The target is a DUF6497 family protein from Roseovarius, possibly a single domain of it.

Target sequence: MSFLALPSVAEPVTLPSGGQVDLHEILTESGDDAKVTRLRYVTIGYAPDAAGQDSTLRDATFLCQNRALPILSQPTDGQTIIISLADRAAPFGVMDASVAQIFEVFTVRNDTCIWEAF

Starting nanobody, numbered sequentially along the chain: QVQLVESGGGLVQAGGSLRLSCAASESIFSSNAMGWFRQAPGPEREFVATIVGAGDRTYYRNSVKGRFTISRDNAKNTVYLQMNNMKPEDTAVYYCAAGGNEPGFKSSEYDYWGQGTQVTVSS

Folding the sequences together gives this model.
């Protein structure tokens, strides 16, 4: 038996904050002017909005740089990457105030995730 | 029951400025992505700007970057769109929208909409 190629099951990622998350969905869409890729994570055992904004940004930057960019085999300068963390899996686009969720948005430049503070 | 109310639309000359307001109910405002879309003749409402999260992260359609500013006043549950250096191509009905907890760039990602306010830019 030589092998059976199975879909990779993502292991939980340990964040700089010490929290752990599972990747539950990747969505790619065309925005008005640029490609948008969303990596949607679920936190394990904590609510992501309980962390301070600096901690959340550090964690999301880590995910963008060390998980999102490697998954994108040909990242394009100017494309948008959105990292979201939620306390449970929820359908994208569904309004549900009971879900504790945060997100950060990055622009890719020279294989680097640049945080967009407007 | 209406939960989003736009105001501030009207006629402005090219190069002028206009400020739109969107009053939201507390339940819609506190945890949602809030945004502005516009519709000129055509099949879809076009993304203009969105504001999300506690840090007031903002994102703009490229053609309005540097001219338009989205902001919010949490005490008033109100989102604003400041439109400067307006151009005839900005003429549209402007809609305030609220969606899930993530920024949305497509109108299909927003569940709550205002009635719209007409903005007309004359040359």
């Amino acid at each position: 038996m030589s092998f059976l190629a199975l879909p990779s099951v993502a292991e939980p990622v340990t964040l700089p904050s010490g929290g752990q998350v599972d990747l539950h969905e990747i969505l790619t869409e065309s925005g008005d002017d640029a490609k948008v890729t969303r990596l949607r994570y679920v936190t394990i055992g904590y609510a992501p909005d309980a962390a301070g904004q600096d901690s959340t940004l550090r964690d999301a930057t880590f995910l963008c740089q060390n998980r999102a960019l490697p998954i994108l085999s040909q990242p394009t300068d100017g494309q948008t990457i959105i990292i979201s963390l939620a306390d449970r899996a929820a359908p994208f686009g569904v309004m549900d105030a009971s879900v504790a969720q945060i997100f950060e948005v990055f622009t890719v430049r020279n294989d680097t995730c640049i945080w967009e503070a407007f | 029951q209406v939960q989003l109310v736009e105001s501030g639309g009207g006629l402005v000359q090219a190069g002028g400025s206009l400020r739109l307001s969107c009053a939201a109910s507390e339940s819609i405002f506190s945890s949602n992505a809030m945004g502005w879309f516009r519709q000129a003749p055509g099949p879809e409402r076009e993304f203009v700007a969105t504001i999300v999260g506690a840090g007031d992260r903002t994102y703009y359609r490229n053609s309005v970057k540097g001219r338009f500013t989205i902001s919010r006043d949490n005490a008033k549950n109100t989102v604003y769109l400041q439109m400067n250096n307006m151009k005839p191509e900005d003429t549209a009905v402007y809609y305030c929208a609220a969606g899930g907890n993530e920024p949305g760039f497509k109108s299909s990602e927003y569940d709550y909409w205002g009635q719209g306010t007409q903005v007309t830019v004359s040359s």

All structures and outcomes here are computed predictions, with no laboratory measurement behind them.

Glutamine in place of Phe105, in the binder's CDR3, gives a poorer predicted binder than the starting design, which remains the reference. The phenyl ring rests against the target's Val36 and Ile82, and a polar amide is probably a poor partner for these hydrophobic strand residues. The mutant cannot be placed reliably on the target, so its own contacts are unknown.

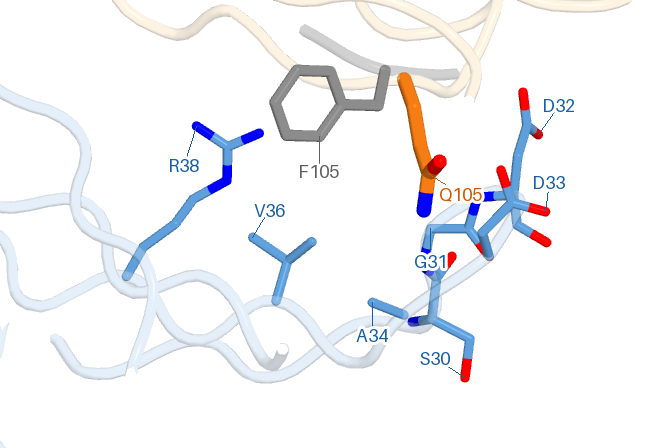
Glutamine (orange) in place of Phe105 (gray), overlaid on the reference pose, with target residues including Val36 and Arg38 in blue. In every panel, a dashed line is a polar contact in that particular model; the text follows the consensus of the predictions, so the two can differ.

With isoleucine in place of Glu109 in CDR3, predicted affinity is lower. The glutamate forms a salt bridge with the target's Arg38 and lies against its Phe92, though it also sits near the like charge of its Glu29. No dependable pose emerges for the mutant, but losing the salt bridge seems to cost more than relieving the repulsion gains.

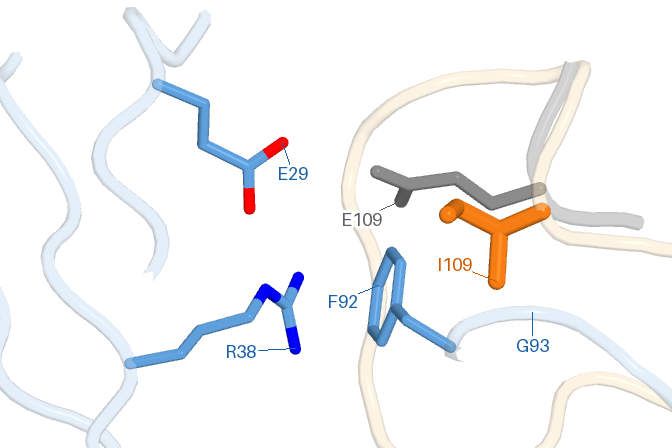
Isoleucine in place of Glu109, superimposed on the reference pose beside the target's Glu29, Arg38 and Phe92.

Isoleucine in place of Tyr59 in CDR2, together with lysine in place of Glu102 in CDR3, is computed to be unfavorable. In the reference, Tyr59 touches the target's Val105, while Glu102 pairs with the target's Arg38 and Arg40, hydrogen-bonds to its Gln101 and meets its Phe92. A lysine facing those arginines would plausibly be repelled, but the mutant's placement is uncertain and neither substitution is tested alone.

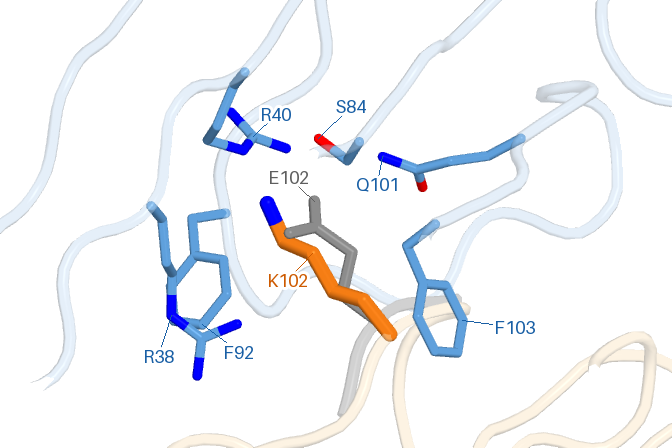
Lysine in place of Glu102, overlaid on the reference pose among the target's Arg38, Arg40, Phe92 and Gln101.

Tryptophan in place of Gly104 in CDR3 is expected to reduce affinity. The glycine only grazes the target's Arg38, and the mutant has no trustworthy pose, so contacts explain little. The loop may lack room for an indole here, or may need a backbone shape that glycine adopts easily.

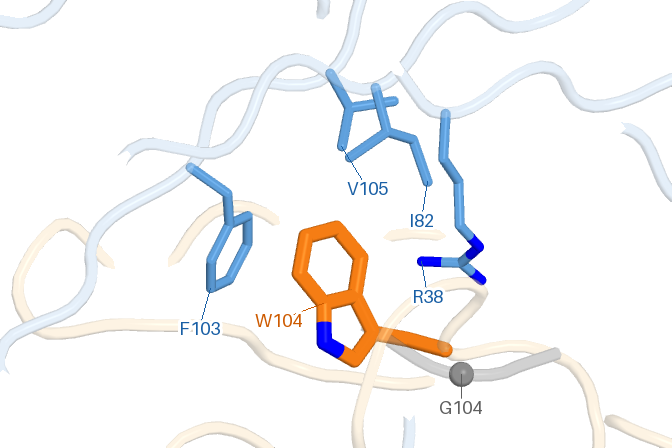
Tryptophan in place of Gly104, set on the reference pose near the target's Arg38, Ile82, Phe103 and Val105.

The mutant with tryptophan in place of the binder's Pro103 is a poorer predicted binder, leaving the starting design as the reference. This CDR3 proline lies against the target's Phe103, and its backbone accepts a hydrogen bond from the target's Arg38. The tryptophan's contacts cannot be assigned, but the compact, rigid proline may hold the loop in a shape that serves both interactions.

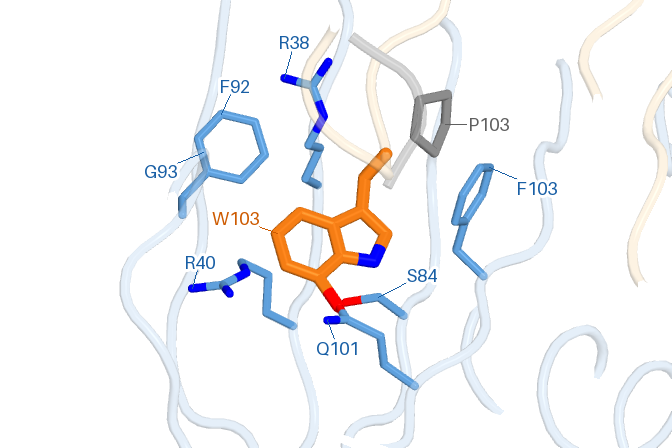
Tryptophan in place of Pro103, with the target's Arg38, Arg40, Phe92 and Phe103.

Glycine in place of Asp111 in CDR3 makes predicted affinity much higher, and this mutant becomes the reference. The aspartate only brushes the target's Gly93 and Met95, and the glycine makes no lasting contact. The gains appear elsewhere: the binder's Gly100 forms a backbone-to-backbone hydrogen bond with the target's Gly93, the binder's Lys106 bonds to the backbone of the target's Ser30, and the binder's Arg57 settles against the target's Phe103. Removing the carboxylate, or freeing the backbone, may let the nanobody seat more closely.

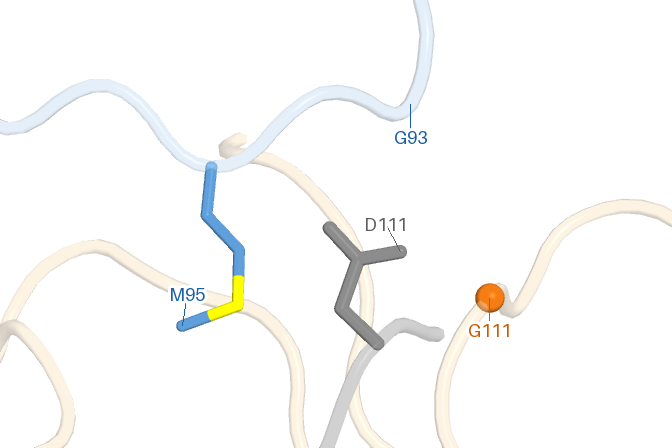
Glycine in place of Asp111, near the target's Gly93 and Met95.

Aspartate in place of the binder's Tyr59 is computed to be strongly unfavorable. In the current reference, this CDR2 tyrosine lies across the target's Phe103, Val105 and Phe118, whereas the aspartate scarcely reaches Val105. A short, charged side chain is apparently unable to cover this hydrophobic surface as the ring does.

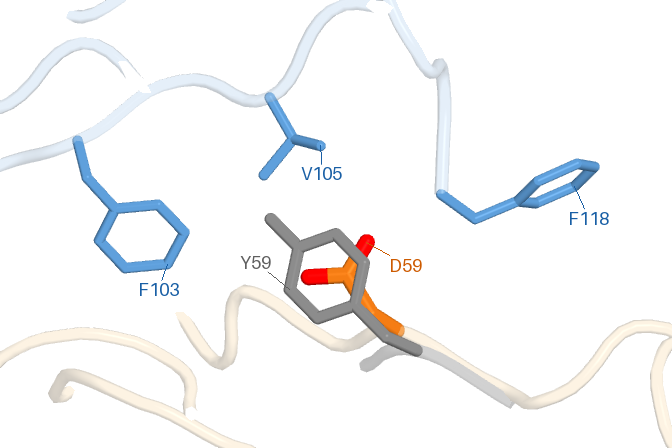
Aspartate in place of Tyr59, with the target's Phe103, Val105 and Phe118.

Leucine in place of the binder's Phe105 yields a far poorer predicted binder. The ring's packing against the target's Val36 and Ile82 gives way to a complex with no well-defined arrangement. Since leucine loses out as glutamine does, hydrophobicity alone seems insufficient, and the size or flat shape of the ring probably matters.

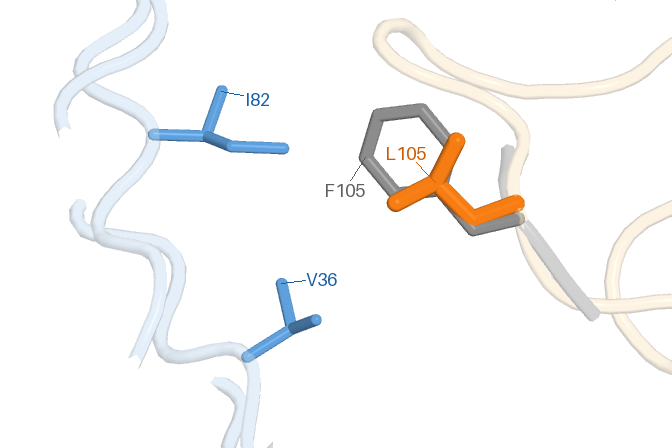
Leucine in place of Phe105, overlaid on the reference pose next to the target's Val36 and Ile82.

With serine in place of Gly100 and valine in place of Asn101, both in CDR3, predicted affinity is much lower. Gly100 supplies the backbone hydrogen bond to the target's Gly93, and Asn101 rests against the target's Gln101. Adding a side chain at the former or a branched one at the latter could distort this stretch, but the mutant has no reliable pose and the two effects cannot be separated.

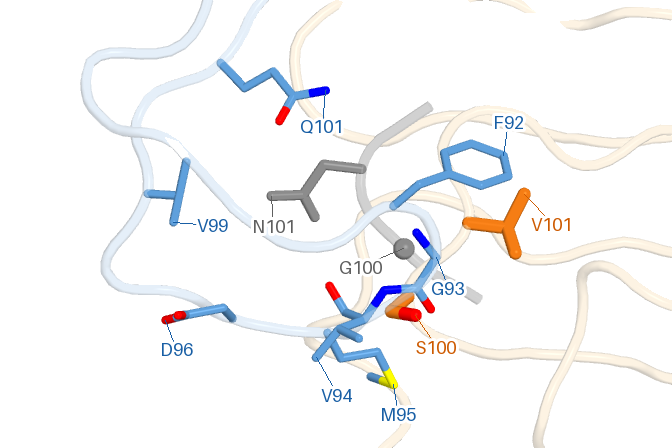
Serine in place of Gly100 and valine in place of Asn101, superimposed on the reference pose by the target's Phe92, Gly93, Met95 and Gln101.

Aspartate in place of the binder's Pro103 is expected to reduce affinity sharply. An acid might seem a natural partner for the target's Arg38, yet no convincing complex results. As with tryptophan, the likely cost is the loss of proline's backbone constraint and its fit against the target's Phe103.

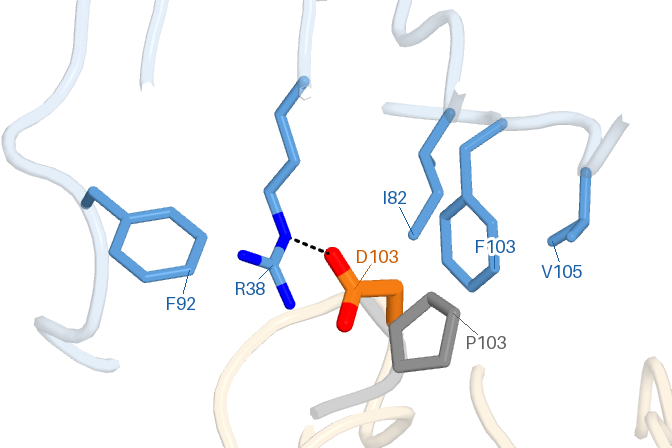
Aspartate in place of Pro103, with the target's Arg38, Ile82 and Phe103.

Phenylalanine in place of Asn32, in CDR1, makes a better predicted binder, and it joins Gly111 in the reference. The asparagine contacts only the target's Met95, while the ring keeps that contact and extends to Asp96 and Ala97. Broader coverage of this target loop is the probable source of the gain.

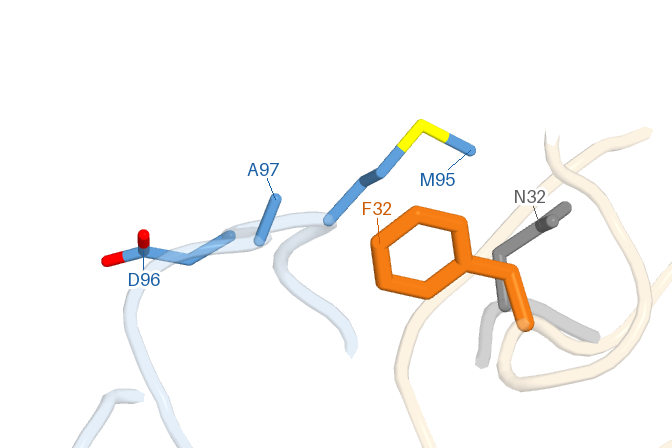
Phenylalanine in place of Asn32, beside the target's Met95, Asp96 and Ala97.

Serine in place of Arg57 in CDR2, combined with aspartate in place of Glu109 in CDR3, leaves predicted affinity about the same, and neither is carried forward. Arg57 packs against the target's Phe103, bonds to that residue's backbone and forms a salt bridge with the target's Glu104. Serine retains only a glancing touch on Phe103, although the binder's Tyr59 gains contact with that ring. Aspartate reproduces the glutamate's relations with the target's Arg38, Phe92 and Glu29. The arginine may therefore matter less than its contacts suggest, unless the two substitutions offset each other.

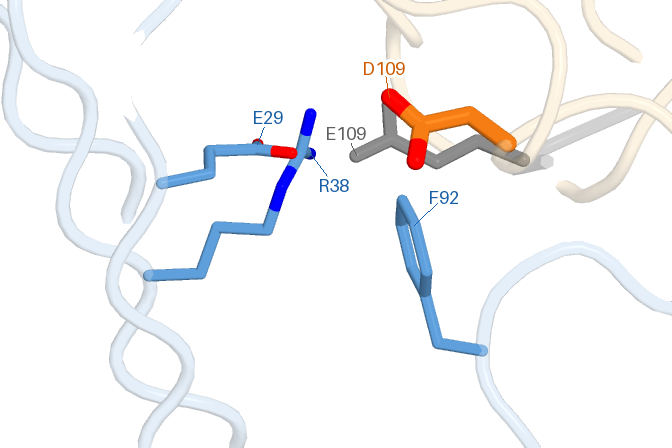
Aspartate in place of Glu109, with the target's Glu29, Arg38 and Phe92.

Leucine in place of Gly100 and arginine in place of Glu109, both in CDR3, are together computed to be highly unfavorable. The leucine lies against the target's Phe92 and Gly93 but lacks glycine's backbone hydrogen bond. The arginine still meets Phe92 and now pairs with the target's Glu29, giving up the bridge to its Arg38. The binder's Arg57 also loses its bond to the backbone of the target's Phe103. Either substitution could be responsible, and the new contacts apparently do not make up for the old.

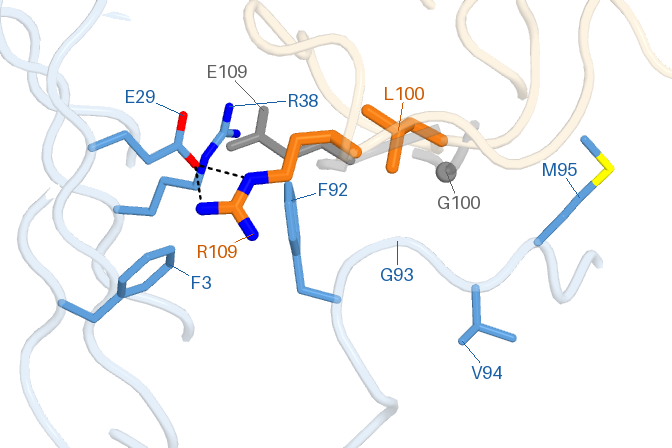
Leucine in place of Gly100 and arginine in place of Glu109, among the target's Glu29, Arg38, Phe92 and Gly93.

Predicted affinity is far lower with leucine in place of the binder's Pro103. Leucine could in principle offer the target's Phe103 a hydrophobic partner, but the mutant finds no dependable placement. With aromatic, acidic and aliphatic replacements all disfavored, proline's particular geometry looks like the important feature.

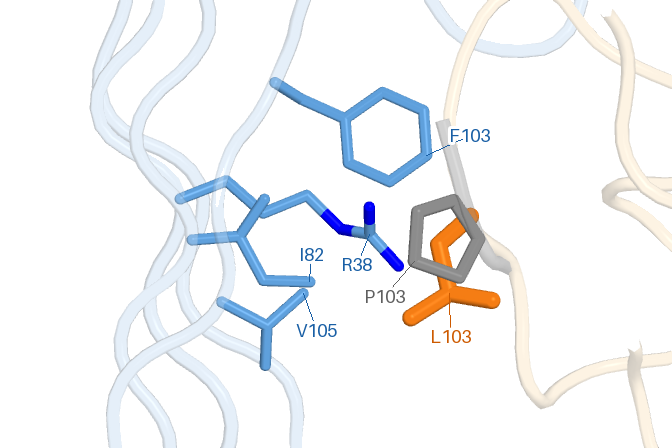
Leucine in place of Pro103, near the target's Arg38, Ile82, Phe103 and Val105.

Isoleucine in place of the binder's Phe105 is expected to reduce affinity greatly. It still touches the target's Val36 but no longer its Ile82, and the salt bridge between the binder's framework Arg61 and the target's Asp32 disappears. This supports the idea that the full ring is needed to span the patch, and perhaps to steady the rest of the interface.

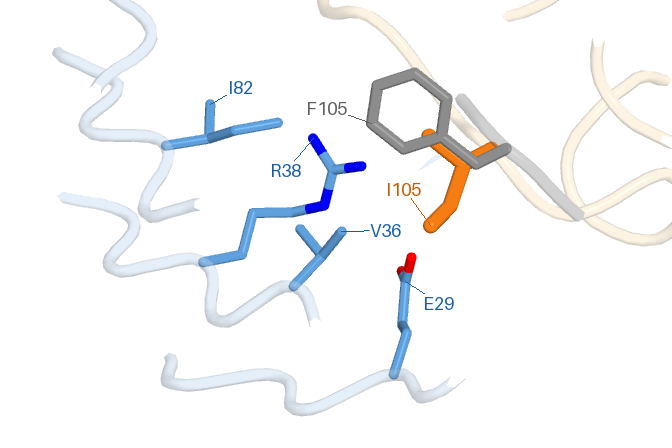
Isoleucine in place of Phe105, with the target's Val36, Arg38 and Ile82.

Serine in place of Phe29 in CDR1, along with leucine in place of Ala54 in CDR2, is expected to enhance affinity, and both enter the reference. Neither residue at position 29 engages the target consistently. Leucine just reaches the target's helical Gln53, where alanine has no stable contact, and the binder's Val2 loses its packing against the target's Met95. These small changes do not explain the gain, and neither substitution can be credited alone.

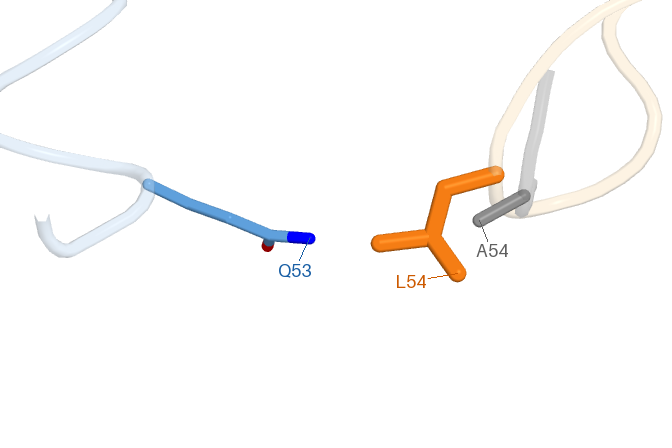
Leucine in place of Ala54, with the target's Gln53.

This mutant is the best design overall and a far better predicted binder than the starting nanobody. It carries serine in place of Phe29, phenylalanine in place of Asn32, leucine in place of Ala54 and glycine in place of Asp111, and its interface is modelled with confidence.

Final sequence: QVQLVESGGGLVQAGGSLRLSCAASESISSSFAMGWFRQAPGPEREFVATIVGLGDRTYYRNSVKGRFTISRDNAKNTVYLQMNNMKPEDTAVYYCAAGGNEPGFKSSEYGYWGQGTQVTVSS

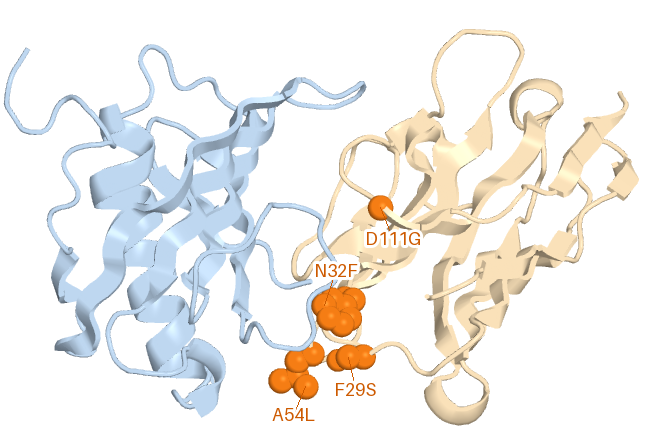
The whole final complex, with the target pale blue, the binder pale orange and the side chains that differ from the start as orange spheres.

The predictions favor a binder whose CDR3 meets the target's arginines with acids and the neighboring hydrophobic residues with well-fitted rings. That means Glu102 facing the target's Arg38 and Arg40, and an acid at binder position 109 for Arg38, where aspartate appears tolerated, though it is seen only in a double mutant. It also means Pro103 against the target's Phe103, and Phe105 across the target's Val36 and Ile82. Glycine is favored at binder position 111, the one large computed gain, and is the safer choice at 104 and at 100, whose backbone bonds to the target's Gly93. The evidence at 100 and 102 comes only from paired substitutions.

Outside CDR3, the predictions favor aromatic side chains at binder position 32, over the target's loop from Met95 to Ala97, and at 59, against the target's Val105. The binder's Ser29 and Leu54 are best kept as a pair, while its Arg57 may be open to change. The predictions argue against replacing Pro103, trading Phe105 for an aliphatic or polar residue, putting a short acid at 59, adding bulk at 100 or 104, and removing or reversing the negative charges that face the target's Arg38.